# Side-chain recognition between a minibinder and a Chitinophaga metalloproteinase inhibitor

Target, the tissue inhibitor of metalloproteinase from Chitinophaga sp. CF418 (possibly a single domain of it): MKINIKRFAFIKYTLTTLAFFLIKANAMGCDCVMYPVKHYVKQSKNIIVARVTEVVPLDSQLYTDNWRIVVEVTKVFKGNIKVKEQLIFIKNSNCGPRFTKNDEYLLFCYRKKRKYHVYDCSYSDRVSSDIIEKIEDELKDS

Starting minibinder, 69 residues: MKFPEKWKSGDFREVYILLEKLNKADDPKEKRKIAKKILSEAYQLLGKHGPKYAKDYEIVKEIVKELLQ

This is the structural model for those sequences.
Amino acid sequence: MKINIKRFAFIKYTLTTLAFFLIKANAMGCDCVMYPVKHYVKQSKNIIVARVTEVVPLDSQLYTDNWRIVVEVTKVFKGNIKVKEQLIFIKNSNCGPRFTKNDEYLLFCYRKKRKYHVYDCSYSDRVSSDIIEKIEDELKDS
Amino acid sequence: MKFPEKWKSGDFREVYILLEKLNKADDPKEKRKIAKKILSEAYQLLGKHGPKYAKDYEIVKEIVKELLQ
């Protein structure tokens, strides 16, 4: 596609940046193969329930759907995280839930460089009693 | 700058008010602070209400990007 240089010189720079981002997003897109809950229970370092207290874009990446999410932990199924602990999550994927303030989420998550991340294509989502029951069953059988 | 009239009422009313404030602001630090609020609010509307707001969210991002230039 030929871009009109006279009219959109600034847009050329913006489009180059967007093309790079789109290429990265396509490589990380939601072409997920979902496994049974037990798979994620076994692989996840941490499994928690937490309430979202903040949803803010990352300072350097306002338009790229990269978010800093602050949560307060309300329950721990697996891992060394403590109830009432505040955690910072980085969300930079189109997969999984969009976080809303004051809502509670089940999170299959790991820590990297002092920040937490949700496993892509996991059962991380708003709290569901059905999924929690399966988590508890798997942990009991371990 | 003119923003979608449909946002003046309903779920996107706060986004509209904040966009008007952003459009009038001159201080780069204040503009960035307002922009973060707009993006967070619109993202959360999309998360709360689902795909019906997907196009609106993308338009909010485009408008904020333009106003910060």
């Amino acid at each position: 596609m030929k871009i009109n240089i006279k009219r959109f010189a600034f847009i050329k720079y913006t489009l180059t940046t967007l093309a790079f981002f789109l290429i990265k997003a396509n490589a990380m897109g939601c072409d997920c193969v979902m496994y049974p809950v037990k798979h994620y229970v076994k692989q996840s370092k941490n499994i928690i329930v937490a309430r979202v207290t903040e949803v803010v874009p990352l300072d350097s990446q306002l338009y790229t759907d990269n978010w800093r999410i602050v949560v307060e932990v309300t329950k721990v199924f697996k891992g060394n995280i403590k109830v009432k602990e505040q955690l910072i999550f980085i969300k930079n994927s189109n997969c999984g839930p969009r976080f809303t303030k004051n809502d509670e989420y089940l999170l299959f998550c790991y820590r990297k460089k002092r920040k937490y991340h949700v496993y892509d294509c996991s059962y991380s989502d708003r709290v569901s009693s059905d999924i929690i029951e399966k988590i508890e069953d798997e942990l009991k059988d371990s | 700058m003119k923003f979608p009239e449909k946002w003046k009422s309903g779920d996107f009313r706060e986004v509209y008010i904040l966009l008007e404030k952003l459009n009038k602001a001159d201080d780069p630090k204040e503009k960035r602070k307002i922009a973060k609020k707009i993006l967070s609010e619109a993202y959360q509307l999309l998360g709360k209400h689902g795909p019906k707001y997907a196009k609106d969210y993308e338009i909010v991002k485009e408008i904020v990007k333009e106003l910060l230039q």

The site combines strand residues of the target, including V55, P57 and W67, with loops carrying D59, L62, Y63, D65 and R98 to K101. The binder's helix 2 lies across the strands and neighbouring loops, while its helix 3 faces target Y63 and D65. All structures and binding effects described here are computed, not measured. Each trial edits the running best and is compared with it.

## 1. L39A

L39A, in helix 2, is predicted to weaken binding greatly. The leucine rests against target P57 and L62, whereas the alanine variant has no reliable docked position. A methyl group is probably too small to cover this nonpolar patch.

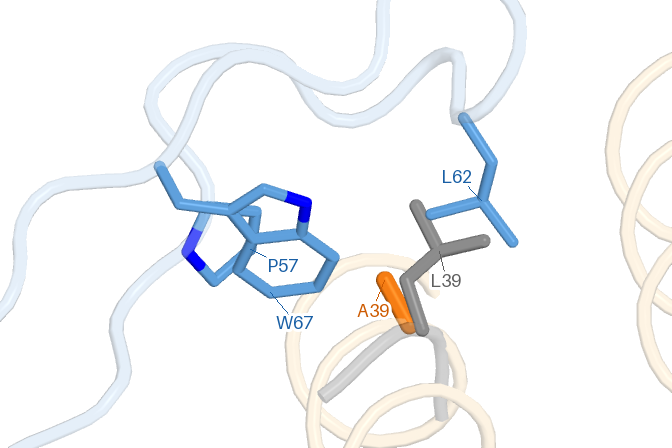
Close-up of L39A with target P57, L62 and W67, showing the old side chain in gray, the new one in orange and target residues in blue. Each close-up shows one of several predicted models, with close polar atoms joined by dashes; the text follows the consensus of the predictions, so the two can differ.

## 2. K61Y

With K61Y in helix 3, the modelled interface deteriorates severely. The lysine lies against target Y63 and forms a salt bridge with target D65. The variant cannot be placed with confidence, perhaps because a rigid, neutral ring is a poor substitute for a flexible cation beside an aspartate.

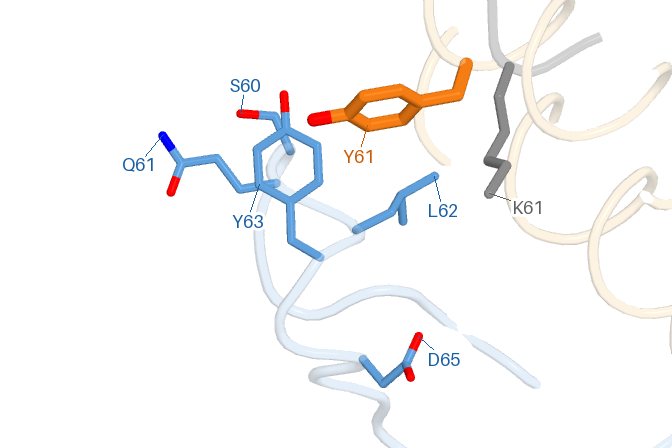
Close-up of K61Y with target S60, Q61, L62, Y63 and D65.

## 3. Y57L

Y57L, also in helix 3, underperforms badly in silico. The tyrosine touches target D65 and hydrogen-bonds to it. Leucine is shorter and cannot make that bond, which may be why no dependable binding arrangement emerges.

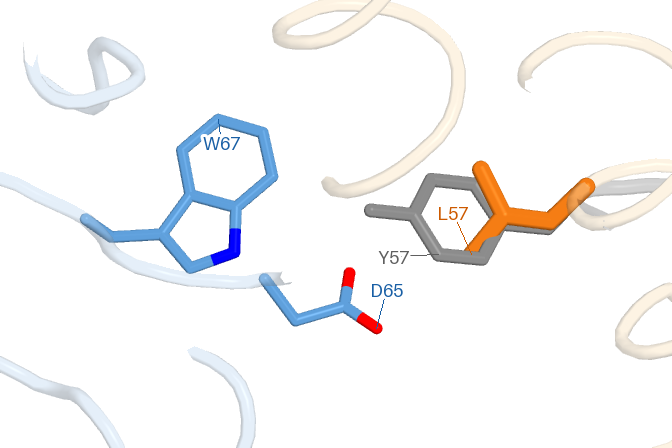
Close-up of Y57L, with the variant laid onto the earlier design's pose, beside target D65 and W67.

## 4. S40Y

S40Y, in helix 2, is predicted to strengthen binding. The serine's hydrogen bond to the backbone of target V55 gives way to a ring resting on that valine. Binder Y43 and Q44 gain hydrogen bonds to the backbone of target F99, and Y43 also leans on that residue. Meanwhile, binder L39 leaves target P57 and binder Q44 leaves target V55. The added nonpolar cover and new bonds plausibly outweigh the losses, and S40Y enters the running best.

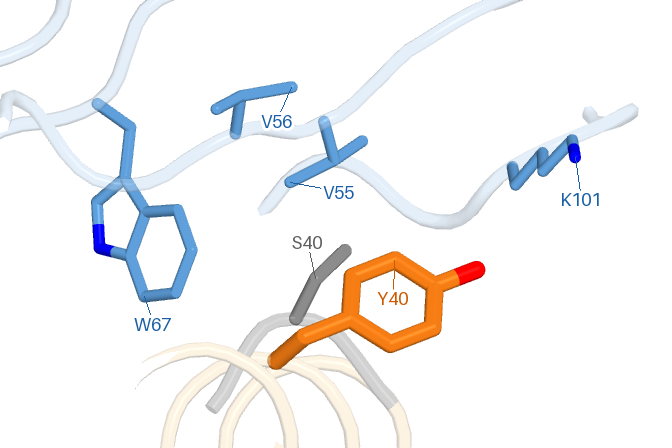
Close-up of S40Y with target V55, V56, W67 and K101.

## 5. L39Q

L39Q underperforms in silico. The leucine here contacts target L62, Y63 and W67. Glutamine trades L62 for P57, hydrogen-bonds to the backbone of target T64, and bonds to target Y63 through its own backbone. However, the binder shifts: its R32 and K36 lose their bonds to target D59, and K36 leaves target L62. The new polar contacts apparently do not repay that disruption.

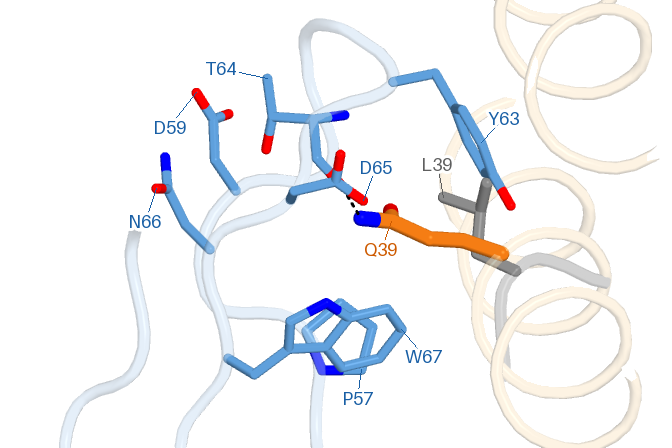
Close-up of L39Q with target P57, D59, Y63, T64, D65, N66 and W67.

## 6. G47A

G47A, in helix 2, improves the modelled interface. The binder's backbone hydrogen bond to target R126 persists, and the new methyl group settles against target R98. Alanine probably fills a small gap, and it also suits a helix better than glycine. The edit is carried forward alongside S40Y.

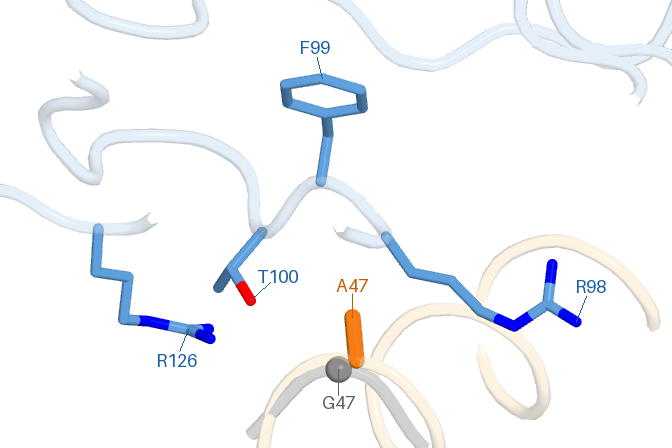
Close-up of G47A with target R98, F99, T100 and R126.

## 7. K36N

For K36N, in helix 2, the prediction is much weaker binding. The lysine runs along target P57 and L62 and pairs its charge with target D59. Asparagine still meets P57 and hydrogen-bonds to D59, but loses both L62 and the salt bridge. Length and charge may each matter, since the edit removes them together.

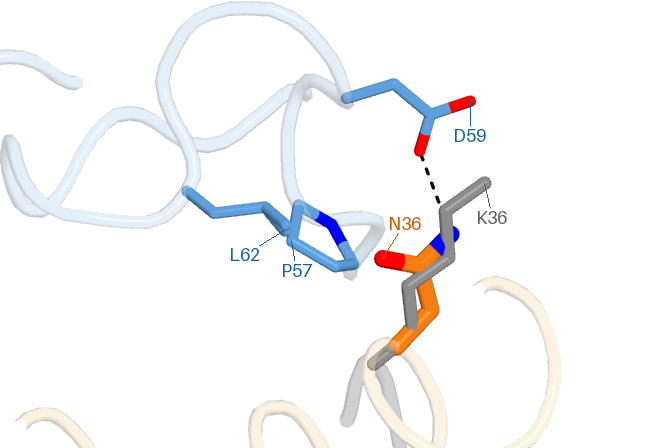
Close-up of K36N with target P57, D59 and L62.

## 8. Y57H

Y57H makes the modelled interface deteriorate. In the running best, the tyrosine hydrogen-bonds to target D65 and W67. Histidine only grazes D65, and binder L39 loses touch with target W67. Although polar and aromatic, the smaller ring seems to lack the necessary reach.

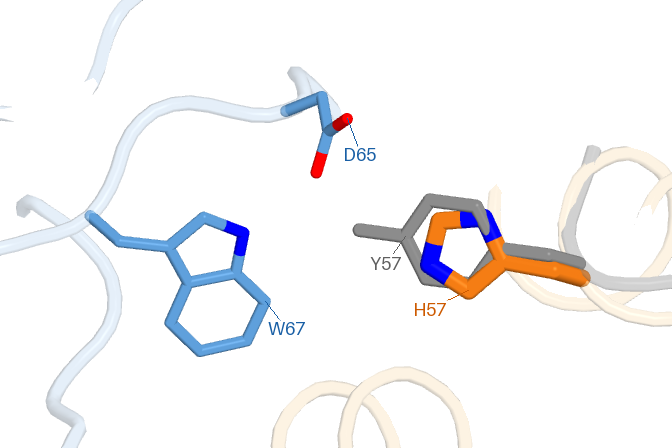
Close-up of Y57H with target D65 and W67.

## 9. L39G

L39G is predicted to weaken binding. The leucine's contacts with target L62 and W67 dwindle to almost nothing. Binder R32 and K36 lose their bonds to target D59 and meet target S60 instead, K36 leaves target L62, and binder A47 gains target F99. Leucine's bulk may therefore help seat the helix. The penalty is milder than for alanine, but that edit was made in an earlier design.

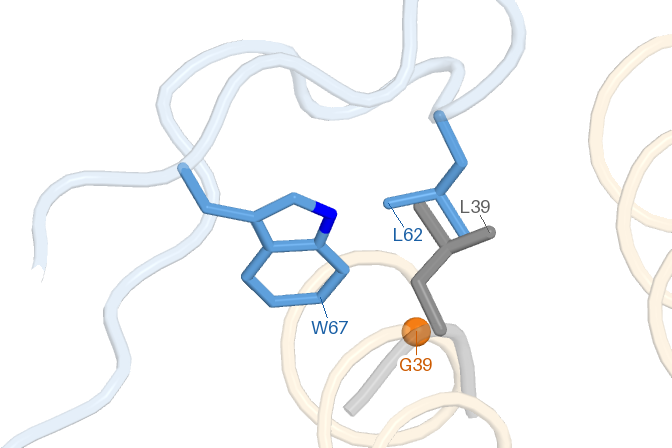
Close-up of L39G with target L62 and W67.

## 10. K65F

K65F, in helix 3, underperforms in silico. Lysine and phenylalanine both lie against target Y63. Binder L68 loses its contact with that tyrosine, while binder K61 regains a salt bridge to target D65 that the running best lacks. These mixed changes do not clearly explain the result.

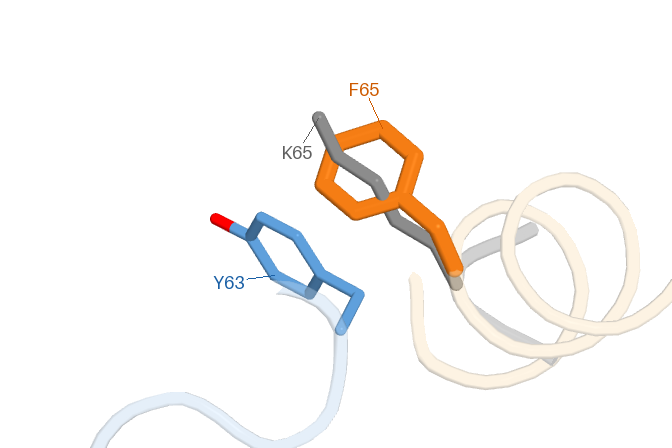
Close-up of K65F with target Y63.

## 11. Y57R

With Y57R, predicted binding weakens sharply. The tyrosine's hydrogen bonds to target D65 and W67 have no trustworthy counterpart, because the variant's placement is uncertain. Arginine might seem a natural partner for an aspartate, but this position appears to depend on tyrosine's particular shape and hydroxyl.

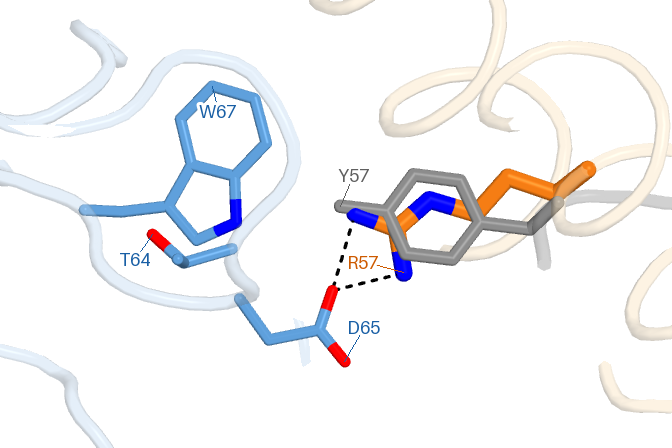
Close-up of Y57R with target T64, D65 and W67.

## 12. K65L

The modelled interface under K65L deteriorates. Leucine touches target Y63 just as lysine does, so the contacts offer no explanation. One possibility is that the position benefits from lysine's charge or flexibility.

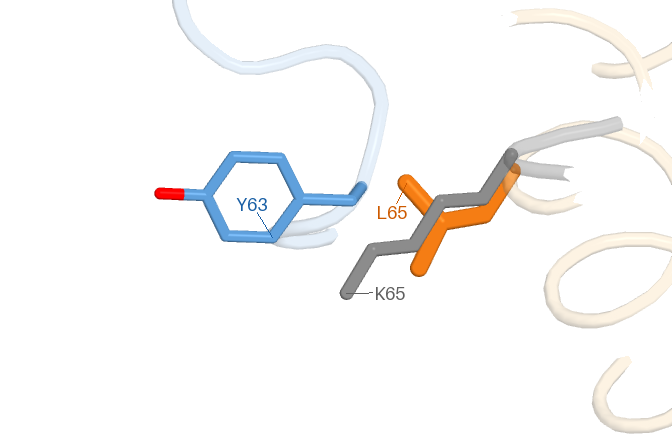
Close-up of K65L with target Y63.

## 13. K65I

K65I is predicted to weaken binding, even though isoleucine keeps the contact with target Y63 and binder K61 gains a salt bridge to target D65. The contacts again leave the cause open. What the substitutions here share is the exchange of a charged side chain for a hydrophobic one.

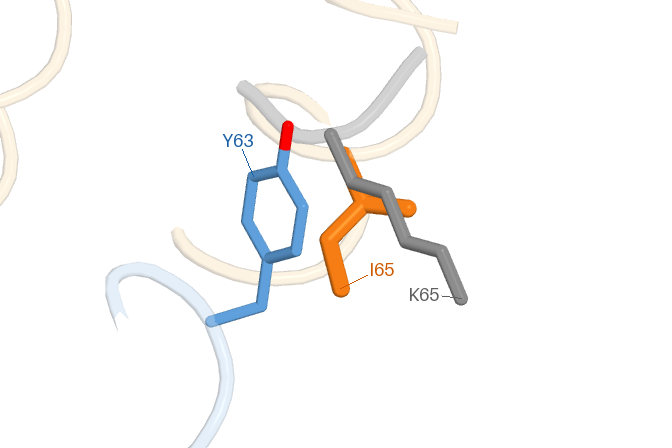
Close-up of K65I with target Y63.

## 14. D11E

D11E, in a binder loop, leaves the modelled interface essentially unchanged. Neither residue makes lasting contact with the target, so an extra methylene presumably has little to act on. The running best keeps D11.

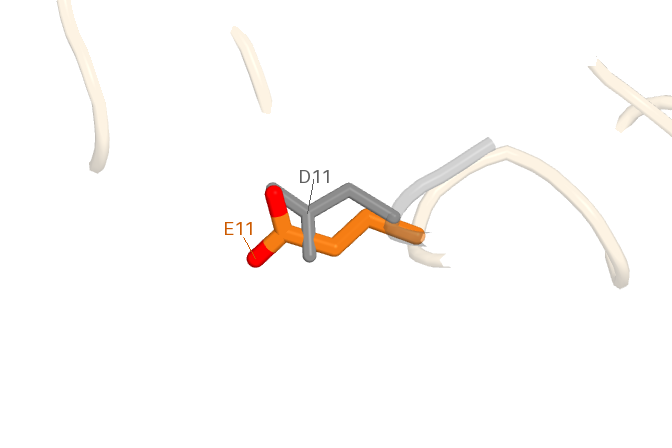
Close-up of D11E, with no target residue near enough to be drawn.

## 15. L39M

L39M performs about as well in silico as the running best. Methionine meets target L62 and W67 as leucine does, suggesting that nonpolar bulk matters more here than exact shape. The leucine is retained.

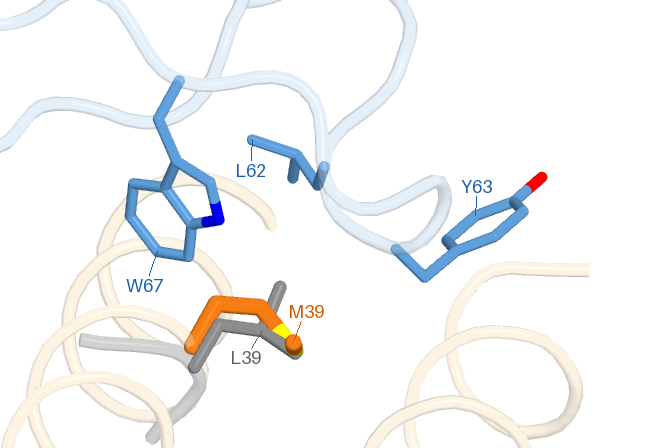
Close-up of L39M with target L62, Y63 and W67.

## 16. K61R

K61R outperforms the running best in silico. The lysine here simply rests against target Y63, whereas arginine hydrogen-bonds to that residue's backbone and lies against target D65. Binder A47 also gains contact with target F99. The guanidinium group likely grips this loop better while preserving the positive charge, and the edit is kept.

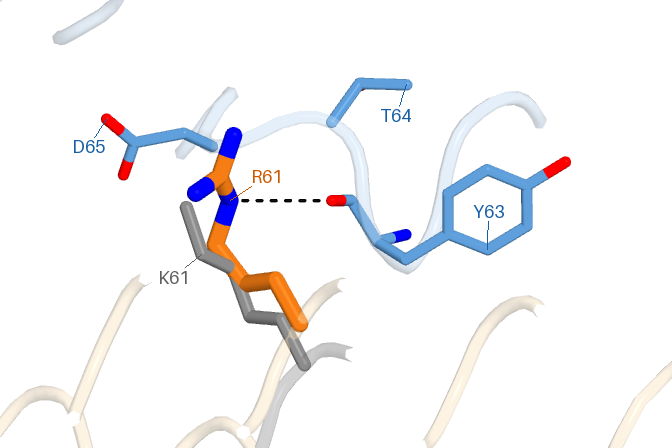
Close-up of K61R with target Y63, T64 and D65.

## What the target asks of a binder

The best design overall carries S40Y, G47A and K61R. It outperforms the starting design in silico by a wide margin, and its interface is predicted with confidence.

Final sequence: MKFPEKWKSGDFREVYILLEKLNKADDPKEKRKIAKKILYEAYQLLAKHGPKYAKDYEIVREIVKELLQ

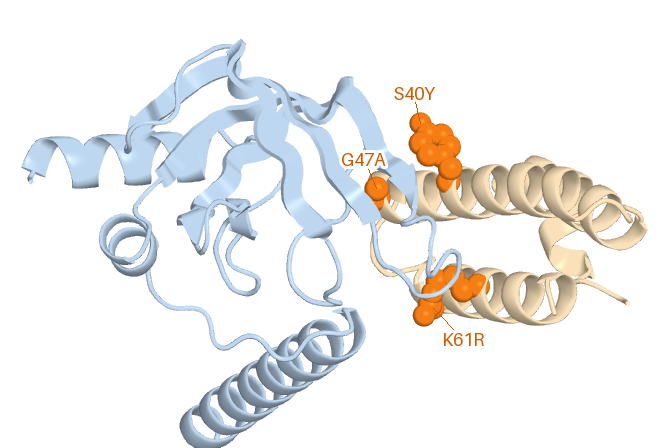
The whole final complex, with the target in pale blue, the binder in pale orange and the side chains that differ from the start as orange spheres.

On the binder's helix 2, the predictions favor a long cation at 36 for target D59, leucine or methionine at 39 for target L62 and W67, tyrosine at 40 over target V55, and alanine at 47 against the target's R98 loop. Binder R32, Y43, Q44 and L46 also carry the modelled interface, although their alternatives are untested.

On helix 3, the predictions favor tyrosine at 57 to bond with target D65 and W67, arginine at 61 for the backbone of target Y63, and lysine at 65 beside that same tyrosine.

They disfavor a small or polar residue at 39, asparagine at 36, leucine, histidine or arginine at 57, tyrosine at 61, and hydrophobic replacements at 65.